Designing a minibinder against the von Hippel-Lindau tumor suppressor

The surface covered by this binder was a stretch of strands and loops, with a cluster of aromatic side chains beside a strand whose backbone was open to hydrogen bonding. It belonged to the von Hippel-Lindau disease tumor suppressor from Anura, the frogs and toads.

The target sequence: MPQDVSRPGSVPQLRSFNSRQPVQVVFCNRSTRTVQPIWVNFQGDPQSYPTLPAGSGRRMNTYLGHIWLFREAETDVGLMVNKKEVYVPNPNVNGQPALVNISLPVFSLKERCLQVVRSLVKPEDYRKLEIVVSLYEDLENRPDVAKDLRRLAVGFWEQTRGSDSET

The starting minibinder, 86 residues long: QAPLSPTQEDEMEQELDHALQRRRIATGRAPVSQRTFSMKGKSPAEILAHVARRTALARALGEEGALSEDDREFRREFRRRYRARQ

Structure prediction before any mutation:
């Protein structure tokens, strides 16, 4: 689980726990996209690892309590492992590496349309399109791993605060 | 940019070794990537078998301690910057 909210009043932050327990994984790119693996380091910063071409795999030496995200390399669109945005390794079973299947999420028609428009139109030109104002805002709200990490951290903090922790 | 003298090359390599060691210490137990491979035509069991074979081969060839691609890139960039400052 993410290692956050160690101090009262601080802004919540997701970061990998500096664990001594190694976990072997194989990142398997099951999508048609180039995948950028992102390790959330011990300071909570997203750290890029080498991209994975479509249909490729890569063995990784990681650790229990480490936090991984997977993004499409050119667009920063979030990808999924087991229907989740965040992958945290489990202990290896029988010493065998875990297969981590990375896939595209199911996008709504609207989101796919936004992705297509972003691929064809530069951000400075979005407001030249003759479309409703709310769509300009949706276009400008581009995928951003740093923004997603802040959102995910708040979600984890809210779940943790819901626990009945006594001092 | 003038070529480095042999003494300057030795100094650069010593500084690089220290910088690489500091980088590794600072990152702690950071994840390490291995080489990428194609999964085309492989079942999950075949993927695991492939990975196991490559790990065994690397150990047999004494490559278990070889530099990662990240380390190689760090070394290349360090050397480039060092030479640019001379």
């Amino acid at each position: 689980m993410p290692q956050d909210v160690s101090r009262p009043g601080s802004v919540p932050q997701l970061r990998s726990f500096n664990s001594r327990q190694p976990v072997q994984v194989v990142f398997c790119n099951r999508s048609t996209r180039t995948v950028q693996p992102i390790w959330v380091n011990f300071q909570g910063d997203p750290q890029s690892y080498p991209t994975l071409p479509a249909g490729s795999g890569r063995r990784m030496n990681t650790y229990l309590g480490h936090i991984w995200l997977f993004r499409e390399a050119e667009t920063d669109v979030g990808l999924m492992v087991n229907k989740k945005e965040v992958y945290v390794p489990n202990p290896n079973v029988n010493g065998q590496p875990a297969l981590v299947n990375i896939s595209l999420p199911v996008f709504s028609l609207k989101e796919r349309c936004l992705q297509v428009v972003r691929s064809l139109v530069k951000p400075e030109d979005y407001r030249k399109l003759e479309i409703v104002v709310s769509l300009y805002e949706d276009l400008e709200n581009r995928p951003d791993v740093a923004k997603d990490l802040r959102r995910l951290a708040v979600g984890f903090w809210e779940q943790t605060r819901g626990s009945d922790s006594e001092t | 940019q003038a070529p480095l003298s042999p003494t300057q090359e030795d100094e650069m390599e010593q500084e690089l070794d220290h910088a690489l060691q500091r980088r590794r210490i600072a990152t702690g137990r950071a994840p390490v990537s291995q080489r990428t491979f194609s999964m085309k035509g492989k079942s999950p069991a075949e993927i695991l078998a492939h990975v196991a074979r490559r790990t065994a081969l690397a150990r047999a060839l004494g490559e278990e301690g070889a530099l990662s691609e990240d380390d190689r890139e760090f070394r290349r960039e360090f050397r480039r910057r060092y030479r640019a400052r001379q």

At first, a long binder loop made most of the contacts. Its Pro31 lay among the target's Trp39, Tyr49, Thr62, His66 and Trp68, while its Val32, Gln34, Phe37 and Met39 paired backbone to backbone with the target strand from Gly55 to Asn61. Every structure and binding change here came from a structure prediction model's assessment of the interface, not from measurement.

1. Our model estimated that changing binder proline 31 to serine boosted binding. The proline's contacts with the aromatic cluster gave way to backbone and side-chain hydrogen bonds with target Asn61, and binder Ala30 took over the bond to target Tyr49. Binder Arg29 also left the like-charged target Arg20, so better strand pairing and less repulsion may both have helped. This candidate became the template, the design on which further substitutions were made.

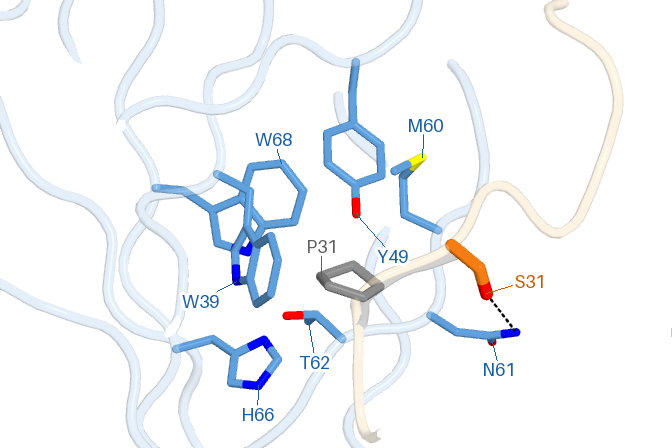
Proline 31 to serine, with the old side chain gray, the new one orange, and target residues including Trp39, Tyr49 and Asn61 blue. In every panel, a dashed line is a polar contact in that particular model; the description keeps to bonds found in a majority of the models.

2. For the glutamine 1 to glycine variant, the predicted affinity held steady. Neither residue made a lasting target contact from the binder's amino terminus, which probably explained the indifference. The template was unchanged.

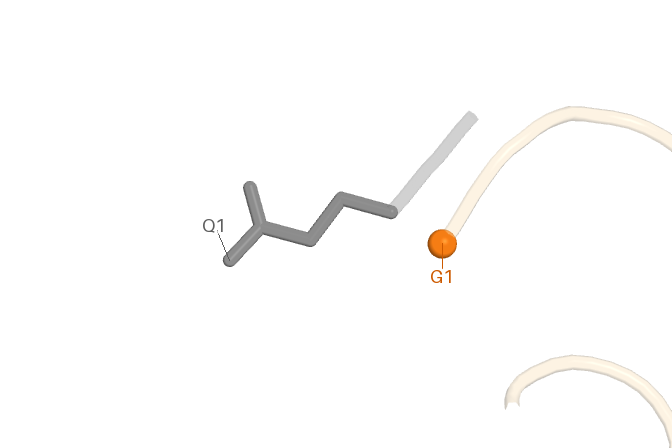
Glutamine 1 to glycine, with the old binder laid onto the new pose and no target residue near enough to draw.

3. Changing arginine 29 to glycine and serine 31 to valine, both in the long loop, left the binder holding the target less tightly in the prediction. Arg29 had rested against target Trp39 and hydrogen-bonded to Gln47, whereas glycine only grazed the area. Valine kept the backbone bond to target Asn61 but had no hydroxyl for the side-chain bond. Either loss could have mattered, and neither substitution was kept.

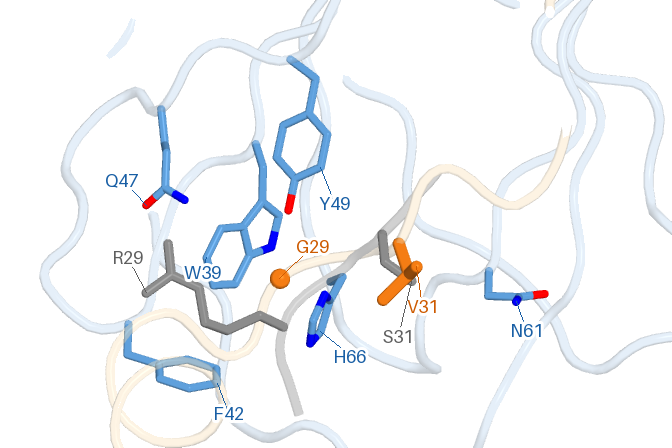
Arginine 29 to glycine and serine 31 to valine, with target residues including Trp39, Gln47 and Asn61.

4. When the arginine 81 to glutamate variant was assessed, it was predicted to bind as strongly as the template. This position in the binder's third helix had no stable contact with the target under either charge. The template stayed.

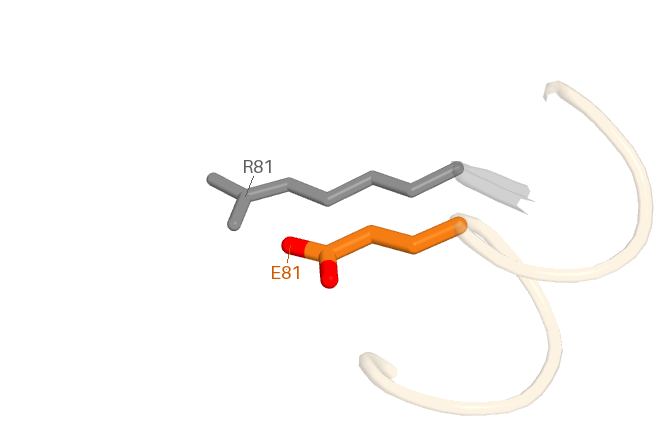
Arginine 81 to glutamate, with the old binder laid onto the new pose and no target residue within drawing range.

5. Our model estimated that threonine 27 to isoleucine, in the first helix, together with serine 31 to arginine, in the loop, greatly boosted binding. Neither new residue held a steady contact: Thr27's faint touch on target Asn18 and Phe42 disappeared, as did Ser31's bonds to target Asn61. Instead the binder shifted, and its first helix occupied the aromatic cluster. Binder Asp10 gained a salt bridge to target Arg20, and binder Glu11 and Gln14 settled against target Phe42. The substitutions may have favored this arrangement indirectly, though their shares could not be separated. Both were carried into the new template.

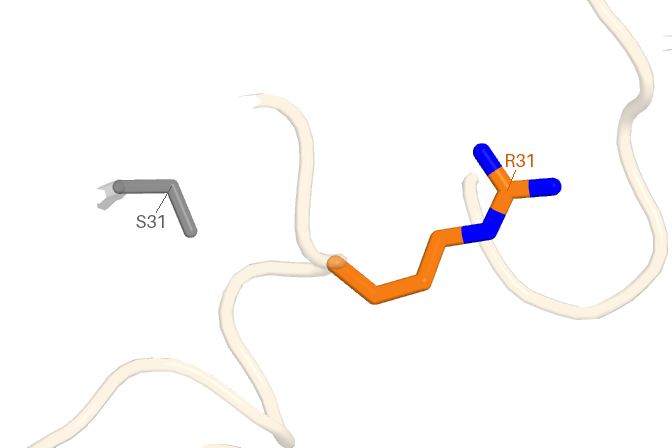
Serine 31 to arginine, with the old binder laid onto the new pose and no target residue near enough to draw.

6. For the variant with isoleucine 25 to phenylalanine and methionine 39 to phenylalanine, the computed affinity declined sharply. In the binder's loop, Phe39 reproduced the methionine's contacts. In its first helix, Ile25 had nestled against target Tyr49, Pro50, Arg58 and Met60, but the larger ring found no steady partner, and binder Gln21 lost its hold on target Tyr49 and Met60. That suggested a poor fit at position 25, although neither substitution was tested alone. Both were dropped.

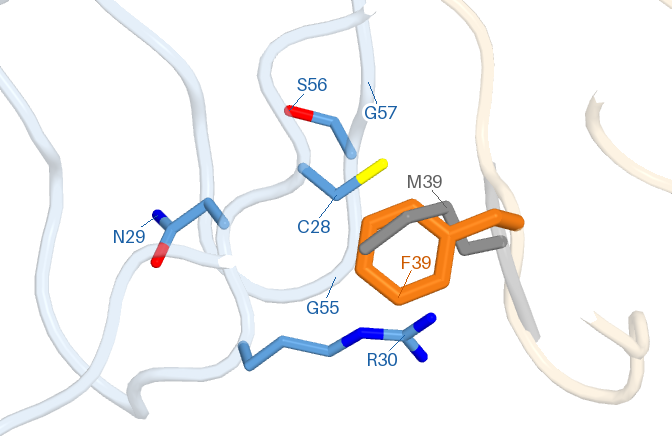
Methionine 39 to phenylalanine, with target Cys28 to Arg30 and Gly55 to Gly57.

7. Changing aspartate 10 to glycine and leucine 48 to valine was predicted to leave the binder attached about as tightly. In the first helix, the salt bridge to target Arg20 was exchanged for a backbone hydrogen bond to target Asn18. In the second, the shorter valine still reached target Leu99 but no longer Gln96. The lost contacts were apparently dispensable or compensated, and the template was retained.

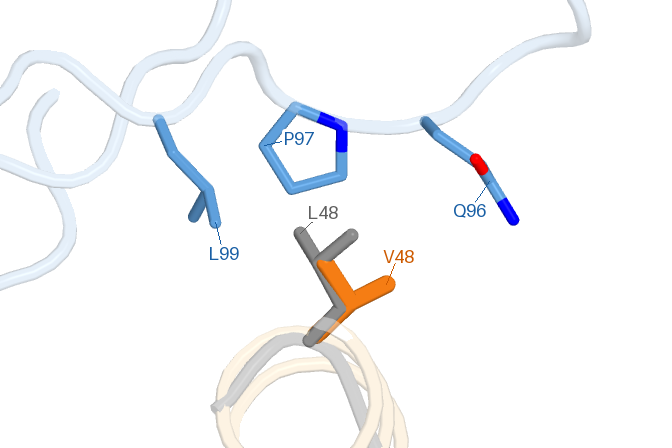
Leucine 48 to valine, with target Gln96, Pro97 and Leu99.

8. When glutamate 11 to lysine and alanine 26 to arginine were assessed together, modelled binding was far weaker than the template's. Glu11 had lain against target Asn18 and Phe42, while Ala26 had only brushed target Pro50. Neither replacement in this first helix made a stable contact. The binder moved, losing Asp10's salt bridge and Gln14's contacts with target Phe42 and Tyr63. Added positive charge may have suited this arginine-bearing surface poorly, and the pair was set aside.

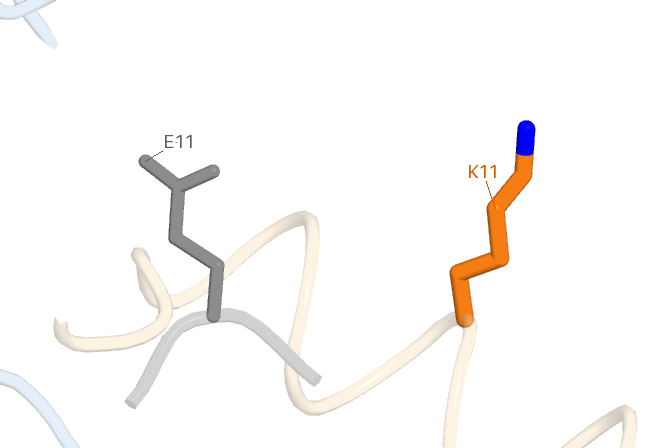
Glutamate 11 to lysine, with the old binder laid onto the new pose and no target residue close enough to show.

9. Our model estimated that threonine 7 to proline with glutamine 34 to phenylalanine greatly diminished binding. Thr7, in the first helix, had skimmed target Asn18, and Gln34, in the loop, had hydrogen-bonded to the backbone of target Arg59. The candidate could not be placed reliably, so the cause remained uncertain. Proline could have disturbed the helix, and a phenylalanine side chain could not supply that bond. Neither was kept.

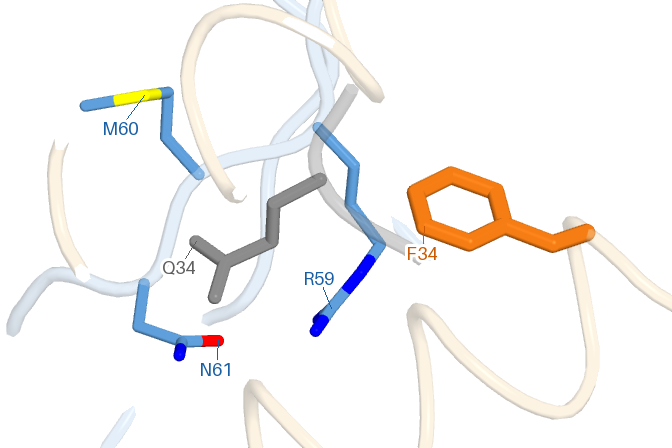
Glutamine 34 to phenylalanine, laid onto the earlier design's pose, with target Arg59, Met60 and Asn61.

10. For the variant with glutamine 14 to leucine and isoleucine 47 to valine, the expected affinity held roughly steady. In the first helix, leucine gave up the hydrogen bond to target His66 but still lay against Asn18, Phe42 and Tyr63, and added Arg20. Covering this patch therefore seemed to matter more than the bond. Binder position 47, in the second helix, remained peripheral, and the template stood.

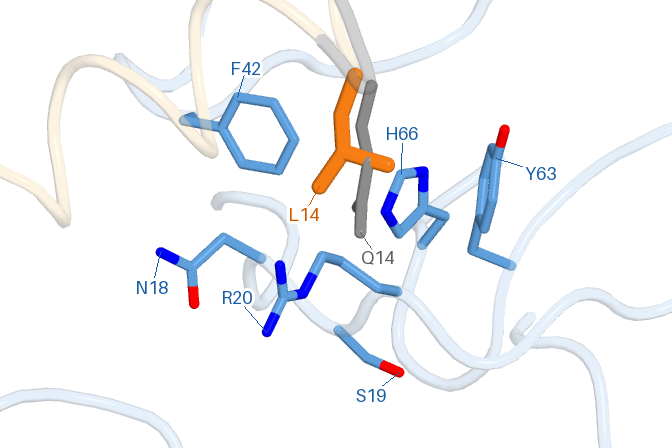
Glutamine 14 to leucine, with target residues including Phe42, Tyr63 and His66.

11. Changing glutamate 11 to aspartate and leucine 48 to valine left the binder, by prediction, gripping far less tightly. Val48 kept the contacts with target Gln96 and Leu99, but Asp11 lost those with target Asn18 and Phe42. The binder shifted, its loop returning to the aromatic cluster as Asp10 and Gln14 lost contacts. Since Val48 had been tolerated in candidate 7, the likelier cause was the shorter side chain at position 11, despite its unchanged charge. Both substitutions were discarded.

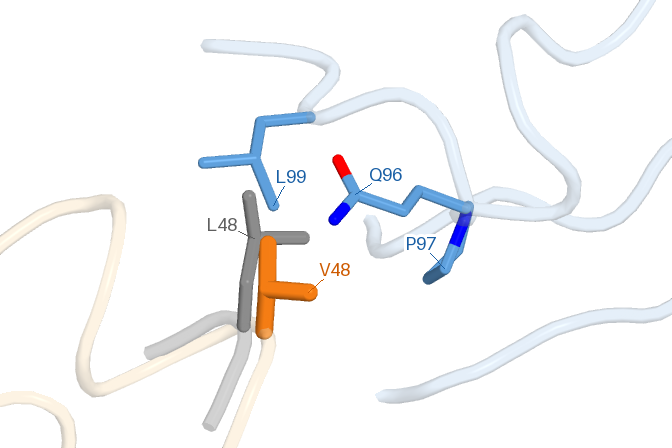
Leucine 48 to valine, shown beside target Gln96, Pro97 and Leu99.

12. When the glutamine 21 to proline variant was assessed, it was predicted to bind much less strongly than the template. From the first helix, Gln21 had hydrogen-bonded to target Tyr49 and the Asn61 backbone while leaning on Met60. No trustworthy arrangement emerged for the candidate, but proline plausibly removed those bonds and distorted the helix. It was not adopted.

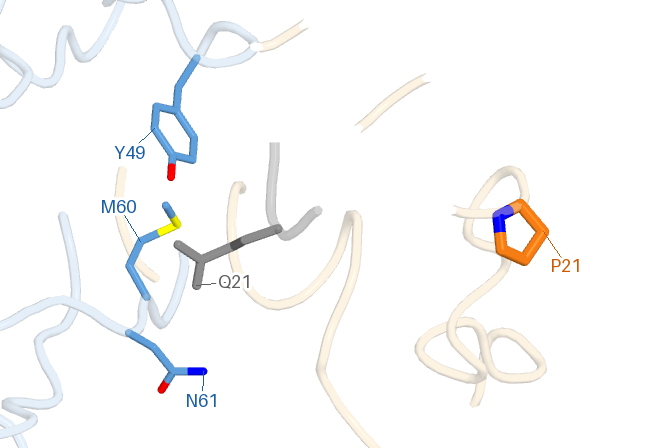
Glutamine 21 to proline, laid onto the earlier design's pose, with target Tyr49, Met60 and Asn61.

13. Our model estimated that arginine 22 to methionine did not appreciably change binding. Methionine preserved this first-helix position's contacts with target Gln47 and Tyr49 without the hydrogen bond to Gln47, and binder Gln34 also lost its bond to target Arg59. A long, flexible side chain appeared sufficient here. The template kept its arginine.

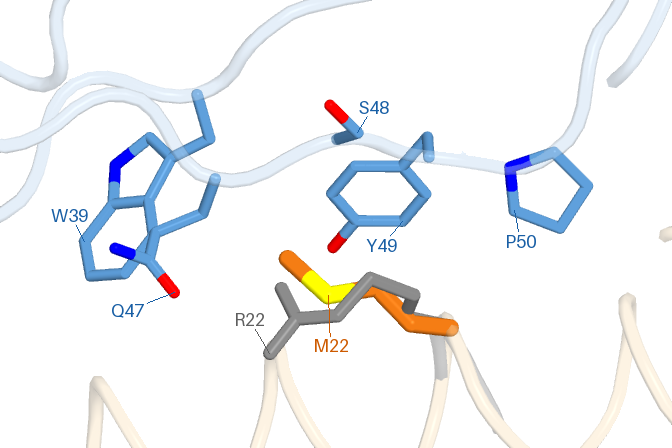
Arginine 22 to methionine, with target residues including Gln47 and Tyr49.

14. For the glutamine 14 to proline variant, the predicted affinity fell steeply. Gln14 had touched target Asn18, Phe42, Tyr63 and His66, and the model found no dependable placement for its replacement. Because leucine had been tolerated here, disruption of the first helix or its close fit was a better explanation than the missing hydrogen bond. The template was left alone.

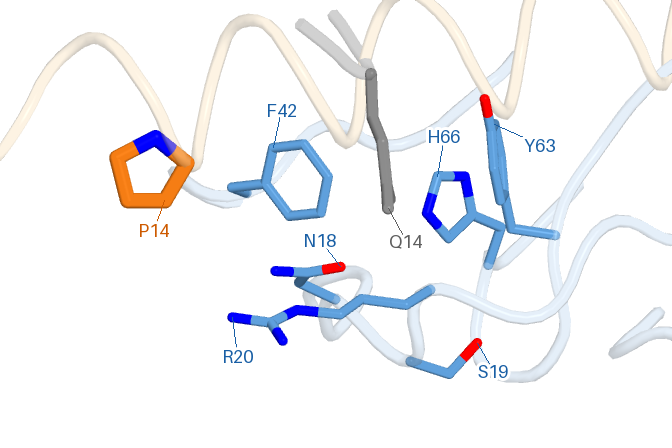
Glutamine 14 to proline, laid onto the earlier design's pose, with target residues including Phe42, Tyr63 and His66.

15. Changing serine 33 to tyrosine was predicted to leave the binder holding on far less tightly. This loop serine had only lightly touched target Arg59, and the candidate could not be positioned with confidence, so the contacts did not explain the loss. A bulky ring may have crowded the loop. The serine stayed.

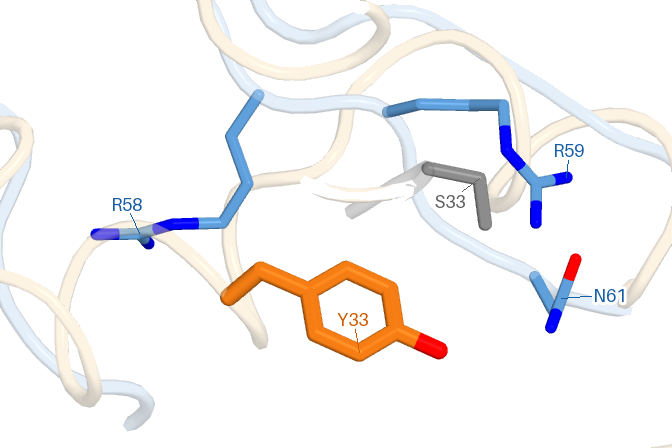
Serine 33 to tyrosine, laid onto the earlier design's pose, with target Arg58, Arg59 and Asn61.

The best design overall was candidate 5, which differed from the start by threonine 27 to isoleucine and proline 31 to arginine. Its interface was modelled with confidence, and its predicted binding was far better than the starting design's.

Its sequence: QAPLSPTQEDEMEQELDHALQRRRIAIGRARVSQRTFSMKGKSPAEILAHVARRTALARALGEEGALSEDDREFRREFRRRYRARQ

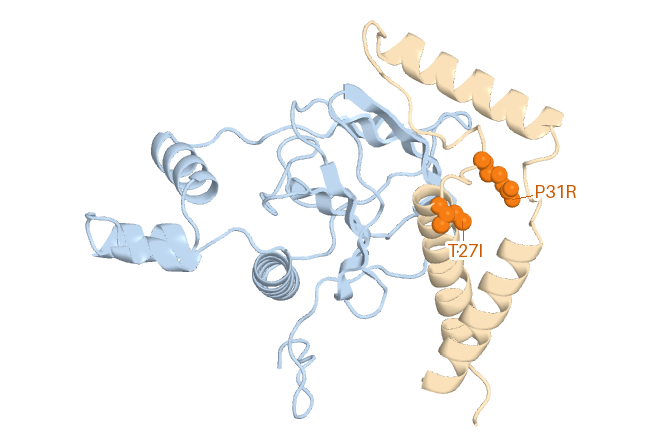
The whole final complex, with the target pale blue, the binder pale orange, and side chains that differ from the start as orange spheres.

So what did this target want? The predictions favored a helix across its aromatic cluster, an arrangement that appeared with binder Ile27 and Arg31. Along that helix, they favored glutamate's reach at position 11, glutamine or leucine at 14, a hydrogen-bonding glutamine at 21, a long side chain at 22 and an aliphatic isoleucine at 25. Binder His18, never varied, hydrogen-bonded to target Trp39, Tyr49 and His66. Beyond the helix, the binder's hydrophobic Phe37 and Met39 held the target strand, with backbone bonds to Gly57 and Gly55, and binder Leu48 and Val51 added nonpolar contact.

The predictions disfavored proline in the contacting helix and tyrosine at binder position 33. On the less certain evidence of paired substitutions, they also argued against shortening Glu11, reversing its charge, or placing an aromatic ring at position 25.